Fitting a minibinder to a NERD domain-containing protein

How can a small helical binder cover a hydrophobic patch while also satisfying the charges and backbone groups around it? That is the problem posed by this site on a NERD domain-containing protein from Gemmata. Nothing here is measured: all structures and effects on binding are computed.

Target sequence: MKADNHYEVAFDAFLRARGCAVVPVVESRRSYLDTSEVKSPDFLTLAPAGAKLVIDVKGRKFPGAGKGGTPRRSWQNWCELEDVESLARWSDRLGDGFQGVLAFVYDVALQFELPPCTPDVFAFRGHVFLFRGVPVGEYRRHMRTRSPRWRTVHLPSADFRRLVKPITHFLAPAGAKAEELLTGSTG

Starting binder: MTEREERARLRRKLRRLMRRLPEEQYGIFKEVAIHRAYSDDPYVLRDLRAIVAYFEAELRSRQ

A model of the two together, with the target as the first chain:
């Protein structure tokens, strides 16, 4: 069976397990904003601690497919330019404490061993997922063109390492790492 | 109370709360929320509870 949105399904389940409301944005209502050509994000999310997010999900396998069959062991962070710009506009127009987040949902190969205490690891329906996020404003400030033909952008690795956070960072008002209270806490 | 009855009650409460909040600040989220509130998927009740709590908190913060 093929799940068209298995990354979104896993992310939805993760957020709901943390007590968040997940409010899908209906694509047919592109007139939500003043501009008729702005793509809708995937979700609005209300966290129990009061955080408000507008989220676009970017699903990636890790390791990725490499040229010549060699797996790519980088945490891919590329996006379509339109998705980044649309999410930024949604964040600006929602205002009122809504934060725009690009959510990178990694489907981690089962043979790959994540370090102990890696935050936001989620076993779901036979997969191991890793959830990371970048604020859309920071992404836009640091992004570089990846492919002009396909209109994609990315963050250079040094910027990604500096800016990326576990998704649970964005769910907490103080930016606390929610994984501290689970097995393998670093604190 | 059945889930259908609880959804109906929360939808009515949501509409009352939304009328008390300014359109220029909350209008976009109100539209997204009302679309969600009338969805038939199995998670709608949990989301409705959270949405209603959100608007209640917003009203309290604005008094």
């Amino acid at each position: 069976m093929k799940a068209d949105n298995h990354y979104e399904v896993a992310f939805d389940a993760f957020l709901r397990a943390r007590g968040c409301a997940v409010v899908p944005v209906v694509e047919s209502r592109r007139s939500y904003l003043d501009t008729s050509e702005v793509k809708s994000p995937d979700f609005l999310t209300l966290a129990p601690a009061g955080a408000k997010l507008v989220i676009d999900v970017k699903g990636r396998k890790f390791p990725g497919a490499g040229k010549g069959g060699t797996p790519r062991r980088s945490w891919q962070n590329w996006c379509e330019l339109e998705d980044v710009e649309s999410l930024a506009r949604w964040s600006d127009r929602l205002g009122d404490g809504f934060q725009g987040v690009l959510a990178f949902v990694y489907d981690v190969a089962l043979q790959f061993e994540l370090p102990p205490c890696t935050p936001d690891v989620f076993a779901f329906r036979g997969h191991v997922f890793l959830f990371r996020g970048v604020p859309v404003g920071e992404y836009r400030r640091h992004m570089r063109t990846r492919s002009p033909r396909w209109r994609t952008v990315h963050l250079p690795s040094a910027d990604f390492r500096r800016l990326v956070k576990p998704i649970t960072h964005f769910l907490a008002p103080a930016g606390a790492k929610a994984e501290e209270l689970l097995t393998g806490s670093t604190g | 109370m059945t889930e259908r009855e609880e959804r109906a009650r929360l939808r009515r409460k949501l509409r009352r709360l939304m009328r008390r909040l300014p359109e220029e600040q909350y209008g976009i989220f109100k539209e997204v929320a009302i679309h969600r509130a009338y969805s038939d998927d199995p998670y709608v009740l949990r989301d409705l509870r959270a949405i209603v709590a959100y608007f209640e908190a917003e009203l309290r913060s604005r008094q």

The 63-residue binder meets the target through helices 2 and 3 and the loop between them. Every swap is in the binder, and each mutant is built on and compared with the baseline, the best design so far.

1. F29M and H-bond-capable R36H lie in helix 2, and I51L in helix 3. The old phenylalanine touches target L44, L46 and F98; the arginine, target V23 and P24, close to R16; the isoleucine, target V23. Consider this trio, which tends to improve predicted binding greatly and becomes the baseline. M29 trades target L46 for L94, while H36 and L51 keep their predecessors' packing. Binder Y54 gains target F98, and binder E58 forms a salt bridge with target K52. Relieving repulsion from target R16 may help, but the swaps are not separated here.

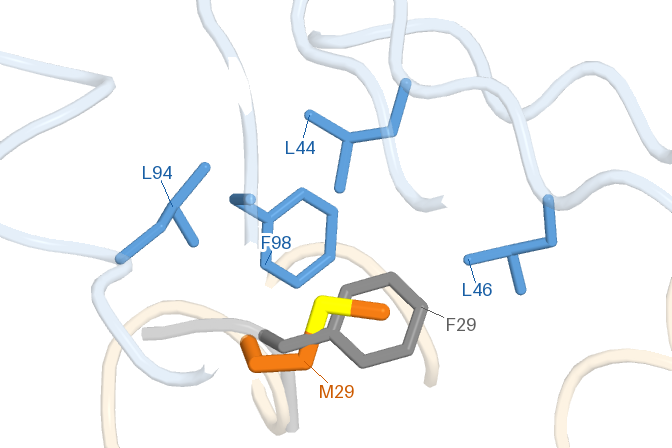
F29M, with the old side chain in gray, the new one in orange, and target L44, L46, L94 and F98 in blue. Here and below, any dashes link polar atoms that lie close in one sampled model; a bond that most other predictions lack is treated as absent in the text.

2. E31D shortens a helix 2 glutamate that pairs with target R30 and touches Y32. Y43D replaces a loop tyrosine resting on target R16, and R46A trims a helix 3 arginine grazing target R16 and C20. In this mutant, predicted binding is greatly diminished. No reliable pose emerges; shorter reach and lost aromatic packing may both contribute.

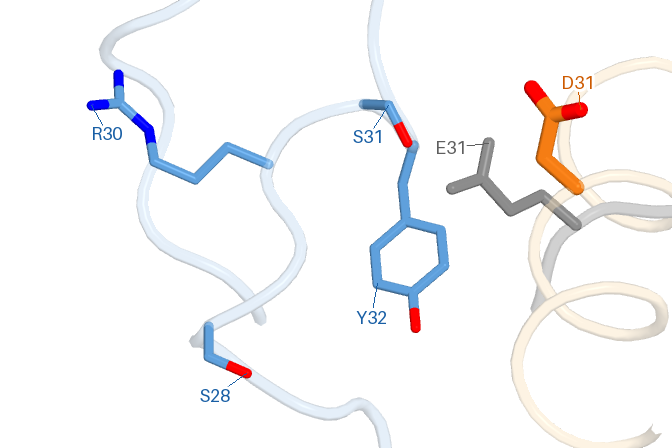
E31D beside target S28, R30, S31 and Y32.

3. Y26H, in helix 2, joins R46W and D47Y, in helix 3. The old tyrosine touches target D96, and the arginine grazes target R16 and C20. The aspartate pairs with target R16, touches A21 and hydrogen-bonds to the V22 backbone. Predicted binding with these swaps worsens sharply. The binder's placement becomes uncertain, perhaps partly because the salt bridge is gone.

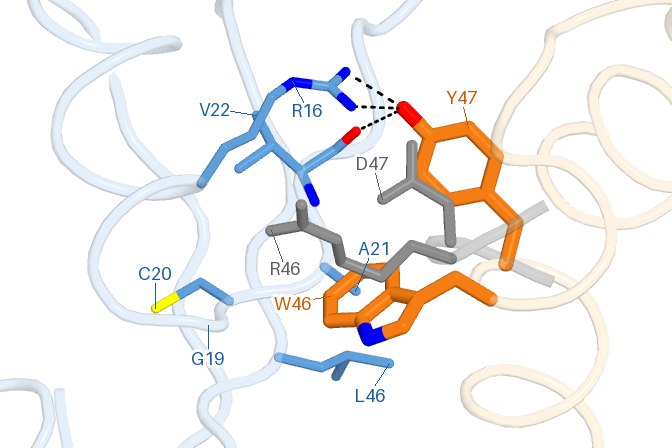
D47Y and R46W near target R16, C20, A21 and V22.

4. L51F puts a ring in helix 3, where leucine rests against target V23. Consider this swap, which tends to worsen modelled binding severely. The complex has no dependable arrangement, suggesting that phenylalanine is the wrong shape for this space.

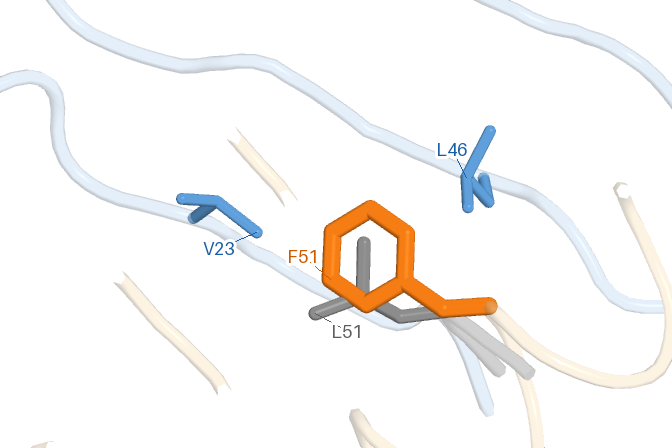
L51F beside target V23 and L46.

5. Y26H alone replaces the helix 2 tyrosine lying against target D96. The mutant's predicted binding is much diminished, with no trustworthy pose. Tyrosine's larger ring may support the interface edge or the binder's own fold.

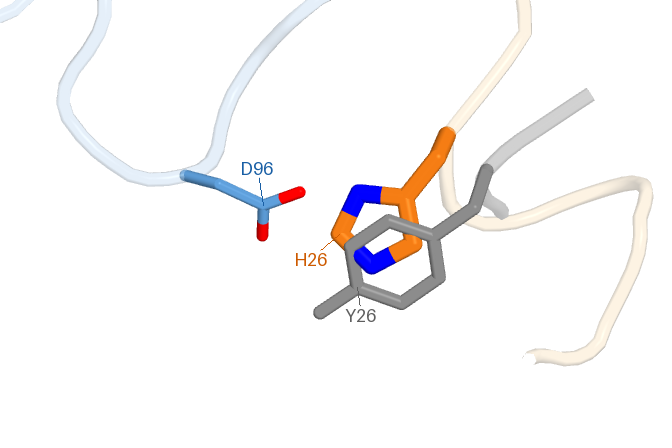
Y26H near target D96, with the mutant laid onto the earlier design's pose.

6. V32L enlarges a helix 2 valine that touches target L44 and W90. Predicted binding with V32L holds about level, and the baseline keeps valine. Leucine meets target V25, R29 and L44. Binder H36 gains a hydrogen bond to the target V22 backbone, while binder M29 loses target L94, so gains and losses plausibly cancel.

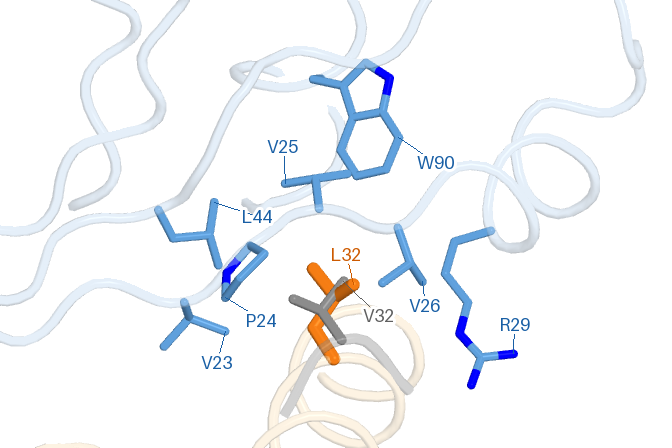
V32L among target V25, R29, L44 and W90.

7. H35Y changes a helix 2 histidine that leans on target V26. Consider this larger ring, which tends to worsen computed binding greatly. No credible pose remains; crowding is possible, but there are no contacts to confirm it.

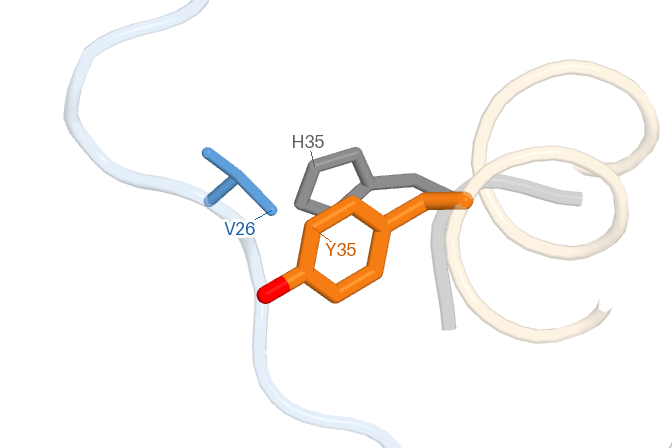
H35Y beside target V26.

8. L51I restores the original helix 3 residue where leucine touches target V23. In this mutant, expected binding is sharply diminished, and the docking is unresolved. The reversal shows that leucine matters to this baseline. Since the two residues are isomers, shape is the likely reason: isoleucine branches nearer the backbone and suits helices less well.

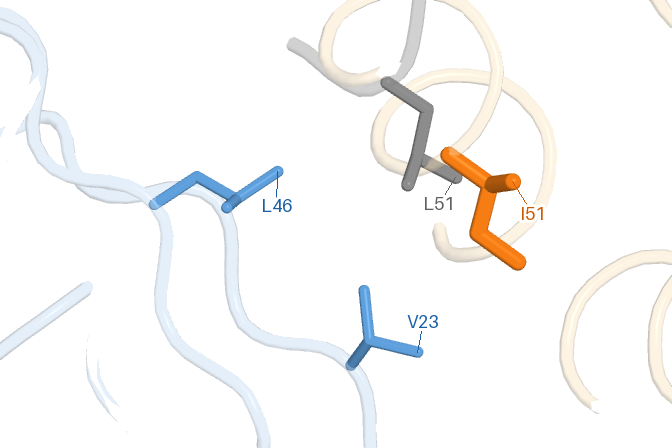
L51I beside target V23 and L46.

9. A50Y enlarges a helix 3 alanine that touches target L46. Predicted binding with A50Y improves, and the swap enters the baseline. Tyrosine lies across target A21, L46, A47 and P48 and hydrogen-bonds to the G19 backbone. Its ring probably covers nonpolar surface beyond alanine's reach, while its hydroxyl suits the exposed backbone.

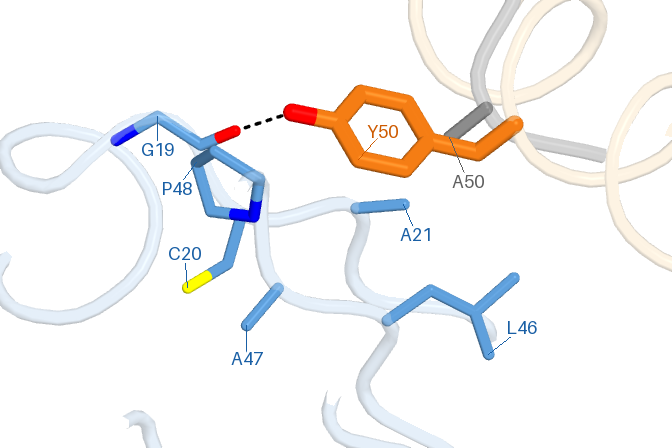
A50Y among target G19, A21, L46, A47 and P48.

10. M29Y changes the helix 2 methionine on target L44, L94 and F98. In helix 3, D47G removes the aspartate at target R16 and A21, and Y50N replaces the newly added tyrosine. Consider this combination, which tends to worsen predicted binding greatly. No convincing pose is found. Lost charge pairing, lost ring packing and a helix loosened by glycine are all possible causes.

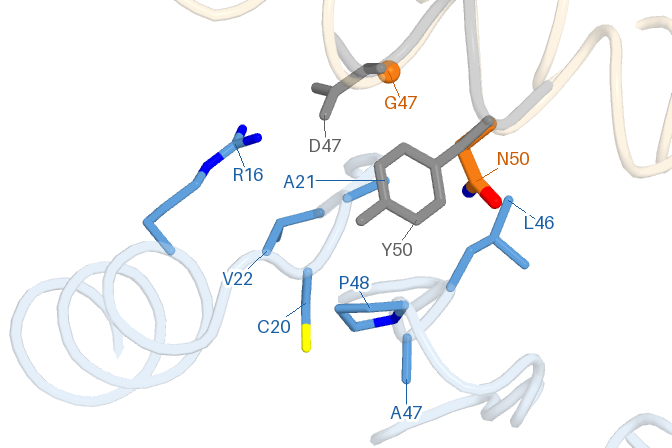
Y50N and D47G near target R16, A21 and L46, overlaid on the earlier design's pose.

11. I28W and E31R, in helix 2, accompany Y50L. The isoleucine nestles among target Y32, L33, W90, R93 and L94, the glutamate touches target R29 and Y32, and the tyrosine covers the patch around target A21. The mutant's modelled binding is greatly diminished. W28 shifts toward target V25, P41 and L44, R31 finds no steady partner, and L50 lacks the backbone hydrogen bond. Binder V32 loses target L44 and W90, suggesting that tryptophan displaces it, though any of the swaps could contribute.

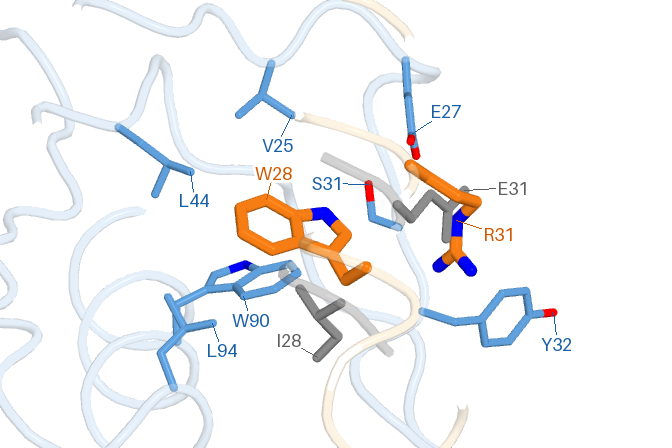
I28W and E31R near target V25, Y32, L44, W90 and L94.

12. I28G, V32M and H36F run along helix 2. The isoleucine and valine share target W90, and the histidine touches target V23 and P24. Predicted binding with this set worsens severely, leaving no clear pose. Emptying one hydrophobic position while enlarging others may spoil the helix's fit.

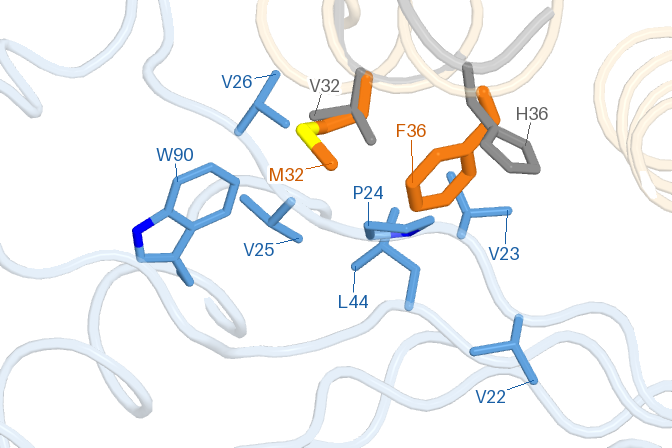
V32M and H36F near target V23, P24, L44 and W90, overlaid on the earlier design's pose.

13. A33I enlarges a helix 2 alanine that has no lasting target contact. Consider this swap, which tends to worsen predicted binding and is not kept. Isoleucine only brushes target V23. Binder M29 loses target L44 and L94, and binder D41 loses its salt bridge to target R16, while binder R46 and Y54 gain contacts. These mixed changes offer no firm explanation.

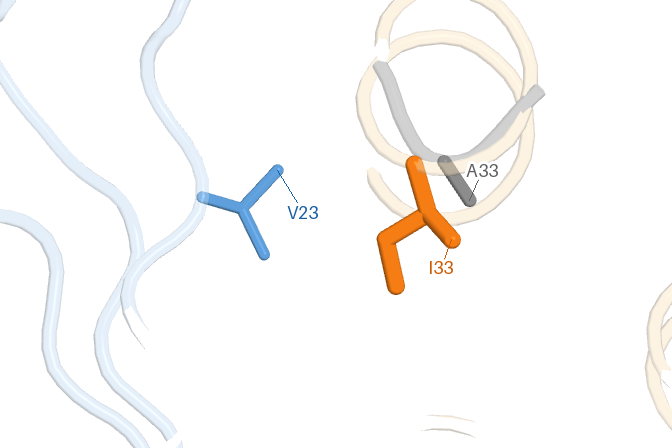
A33I beside target V23.

14. I28Y and H36L replace helix 2 residues lying near target W90 and V23, respectively, and D41Y replaces a loop aspartate paired with target R16. In this mutant, computed binding is greatly diminished. The pose is unreliable; one possibility is that position 28 accommodates an aromatic ring poorly.

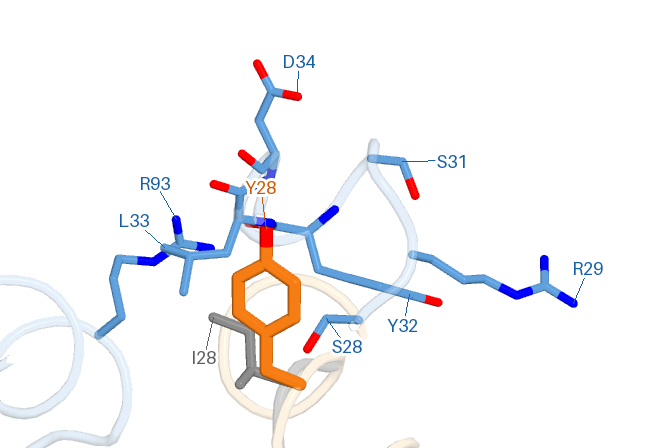
I28Y near target Y32, L33 and R93, overlaid on the earlier design's pose.

15. Y43W and D47L change the loop tyrosine and helix 3 aspartate that meet target R16, and L51A shortens the leucine on target V23. Predicted binding with these swaps worsens sharply, and the binder cannot be placed with confidence. Losing both a salt bridge and leucine's fit is a plausible cause.

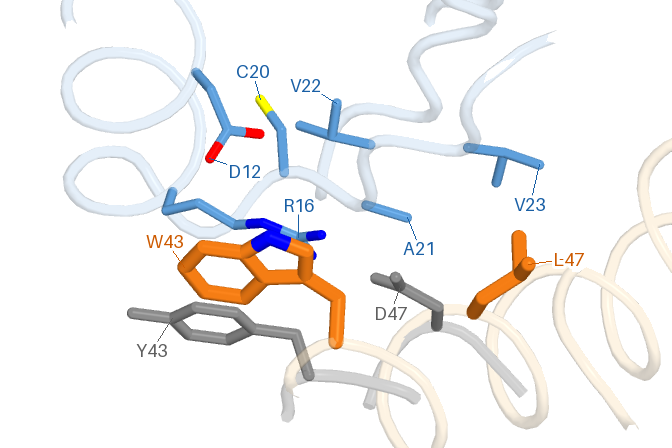
D47L and Y43W near target R16, A21 and V22, overlaid on the earlier design's pose.

16. E24Q neutralizes a helix 2 glutamate with no steady target partner. H36F replaces the histidine on target V23 and P24, and Y43W the tyrosine on target R16. Consider this set, which tends to worsen modelled binding greatly. No dependable pose results; the bulkier rings may fit poorly, but neither is tested alone.

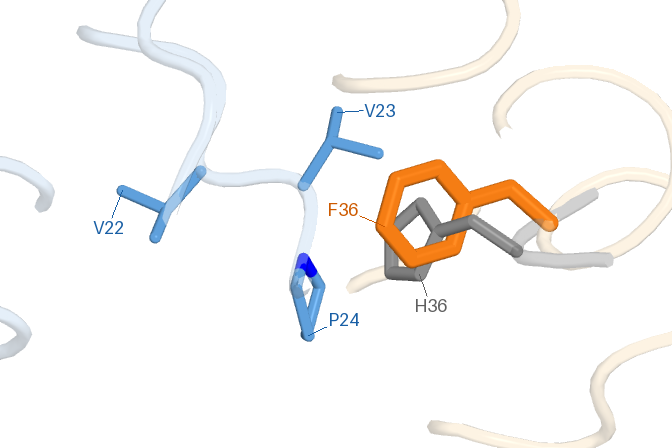
H36F near target V22, V23 and P24, overlaid on the earlier design's pose.

17. A33I returns, with D41E in the loop and R46L in helix 3. The alanine has no steady target contact, the aspartate pairs with target R16, and the arginine grazes target R16 and G19. The mutant's predicted binding is enhanced, and all three swaps are kept. I33 rests on target V23, E41 has no stable partner, and binder L46 lies against target R16. Binder Y50 now touches that arginine and hydrogen-bonds to its backbone, while binder H36 bonds to the target V22 backbone. Binder M29 again loses target L44 and L94, so that loss is not decisive. Because A33I alone is unfavorable, the gain depends on one or both companions, perhaps through removing positive charge near target R16.

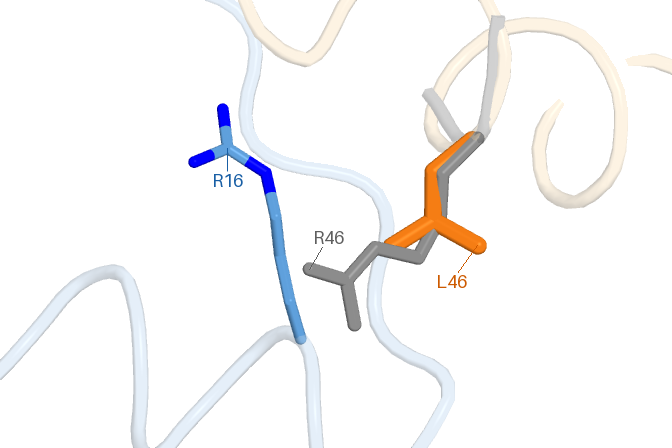
R46L beside target R16, with the old binder laid onto the new pose.

The best design is mutant 17, which carries F29M, A33I, R36H, D41E, R46L, A50Y and I51L. It has a confidently modelled interface and is predicted to bind far better than the start.

Final binder: MTEREERARLRRKLRRLMRRLPEEQYGIMKEVIIHHAYSDEPYVLLDLRYLVAYFEAELRSRQ

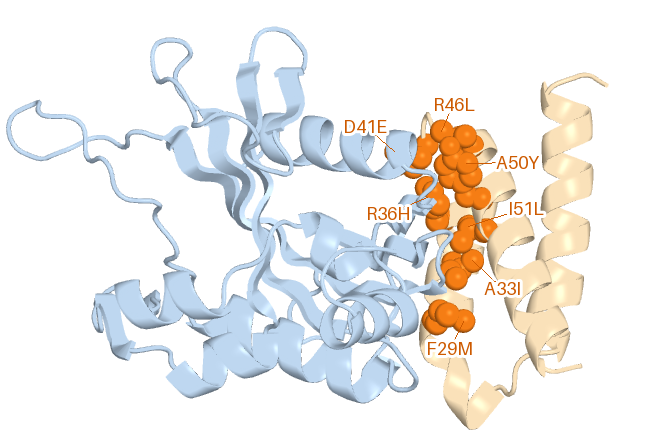
The whole final complex, with the target pale blue, the binder pale orange, and side chains that differ from the start as orange spheres.

On binder helix 2, the predictions favor medium-sized hydrophobic side chains: I28 against target W90 and L94, M29 against target F98, and valine or leucine at 32 against target L44. They also favor keeping binder Y26 and H35, since a single swap at either is very costly. Binder H36 offers packing and a backbone hydrogen bond, though its contribution is never isolated.

On helix 3, they favor leucine at 51, against target V23, and tyrosine at 50, combining ring packing with a backbone hydrogen bond. Around target R16, the preferred arrangement is an acid, binder D47, flanked by packing from binder Y43 and L46, although this rests on combined swaps.

The predictions argue against isoleucine or phenylalanine at binder position 51, and against A33I on its own. More tentatively, they discourage aromatic rings at 28, phenylalanine at 36, loss of the acid at 47, and positive charge beside target R16.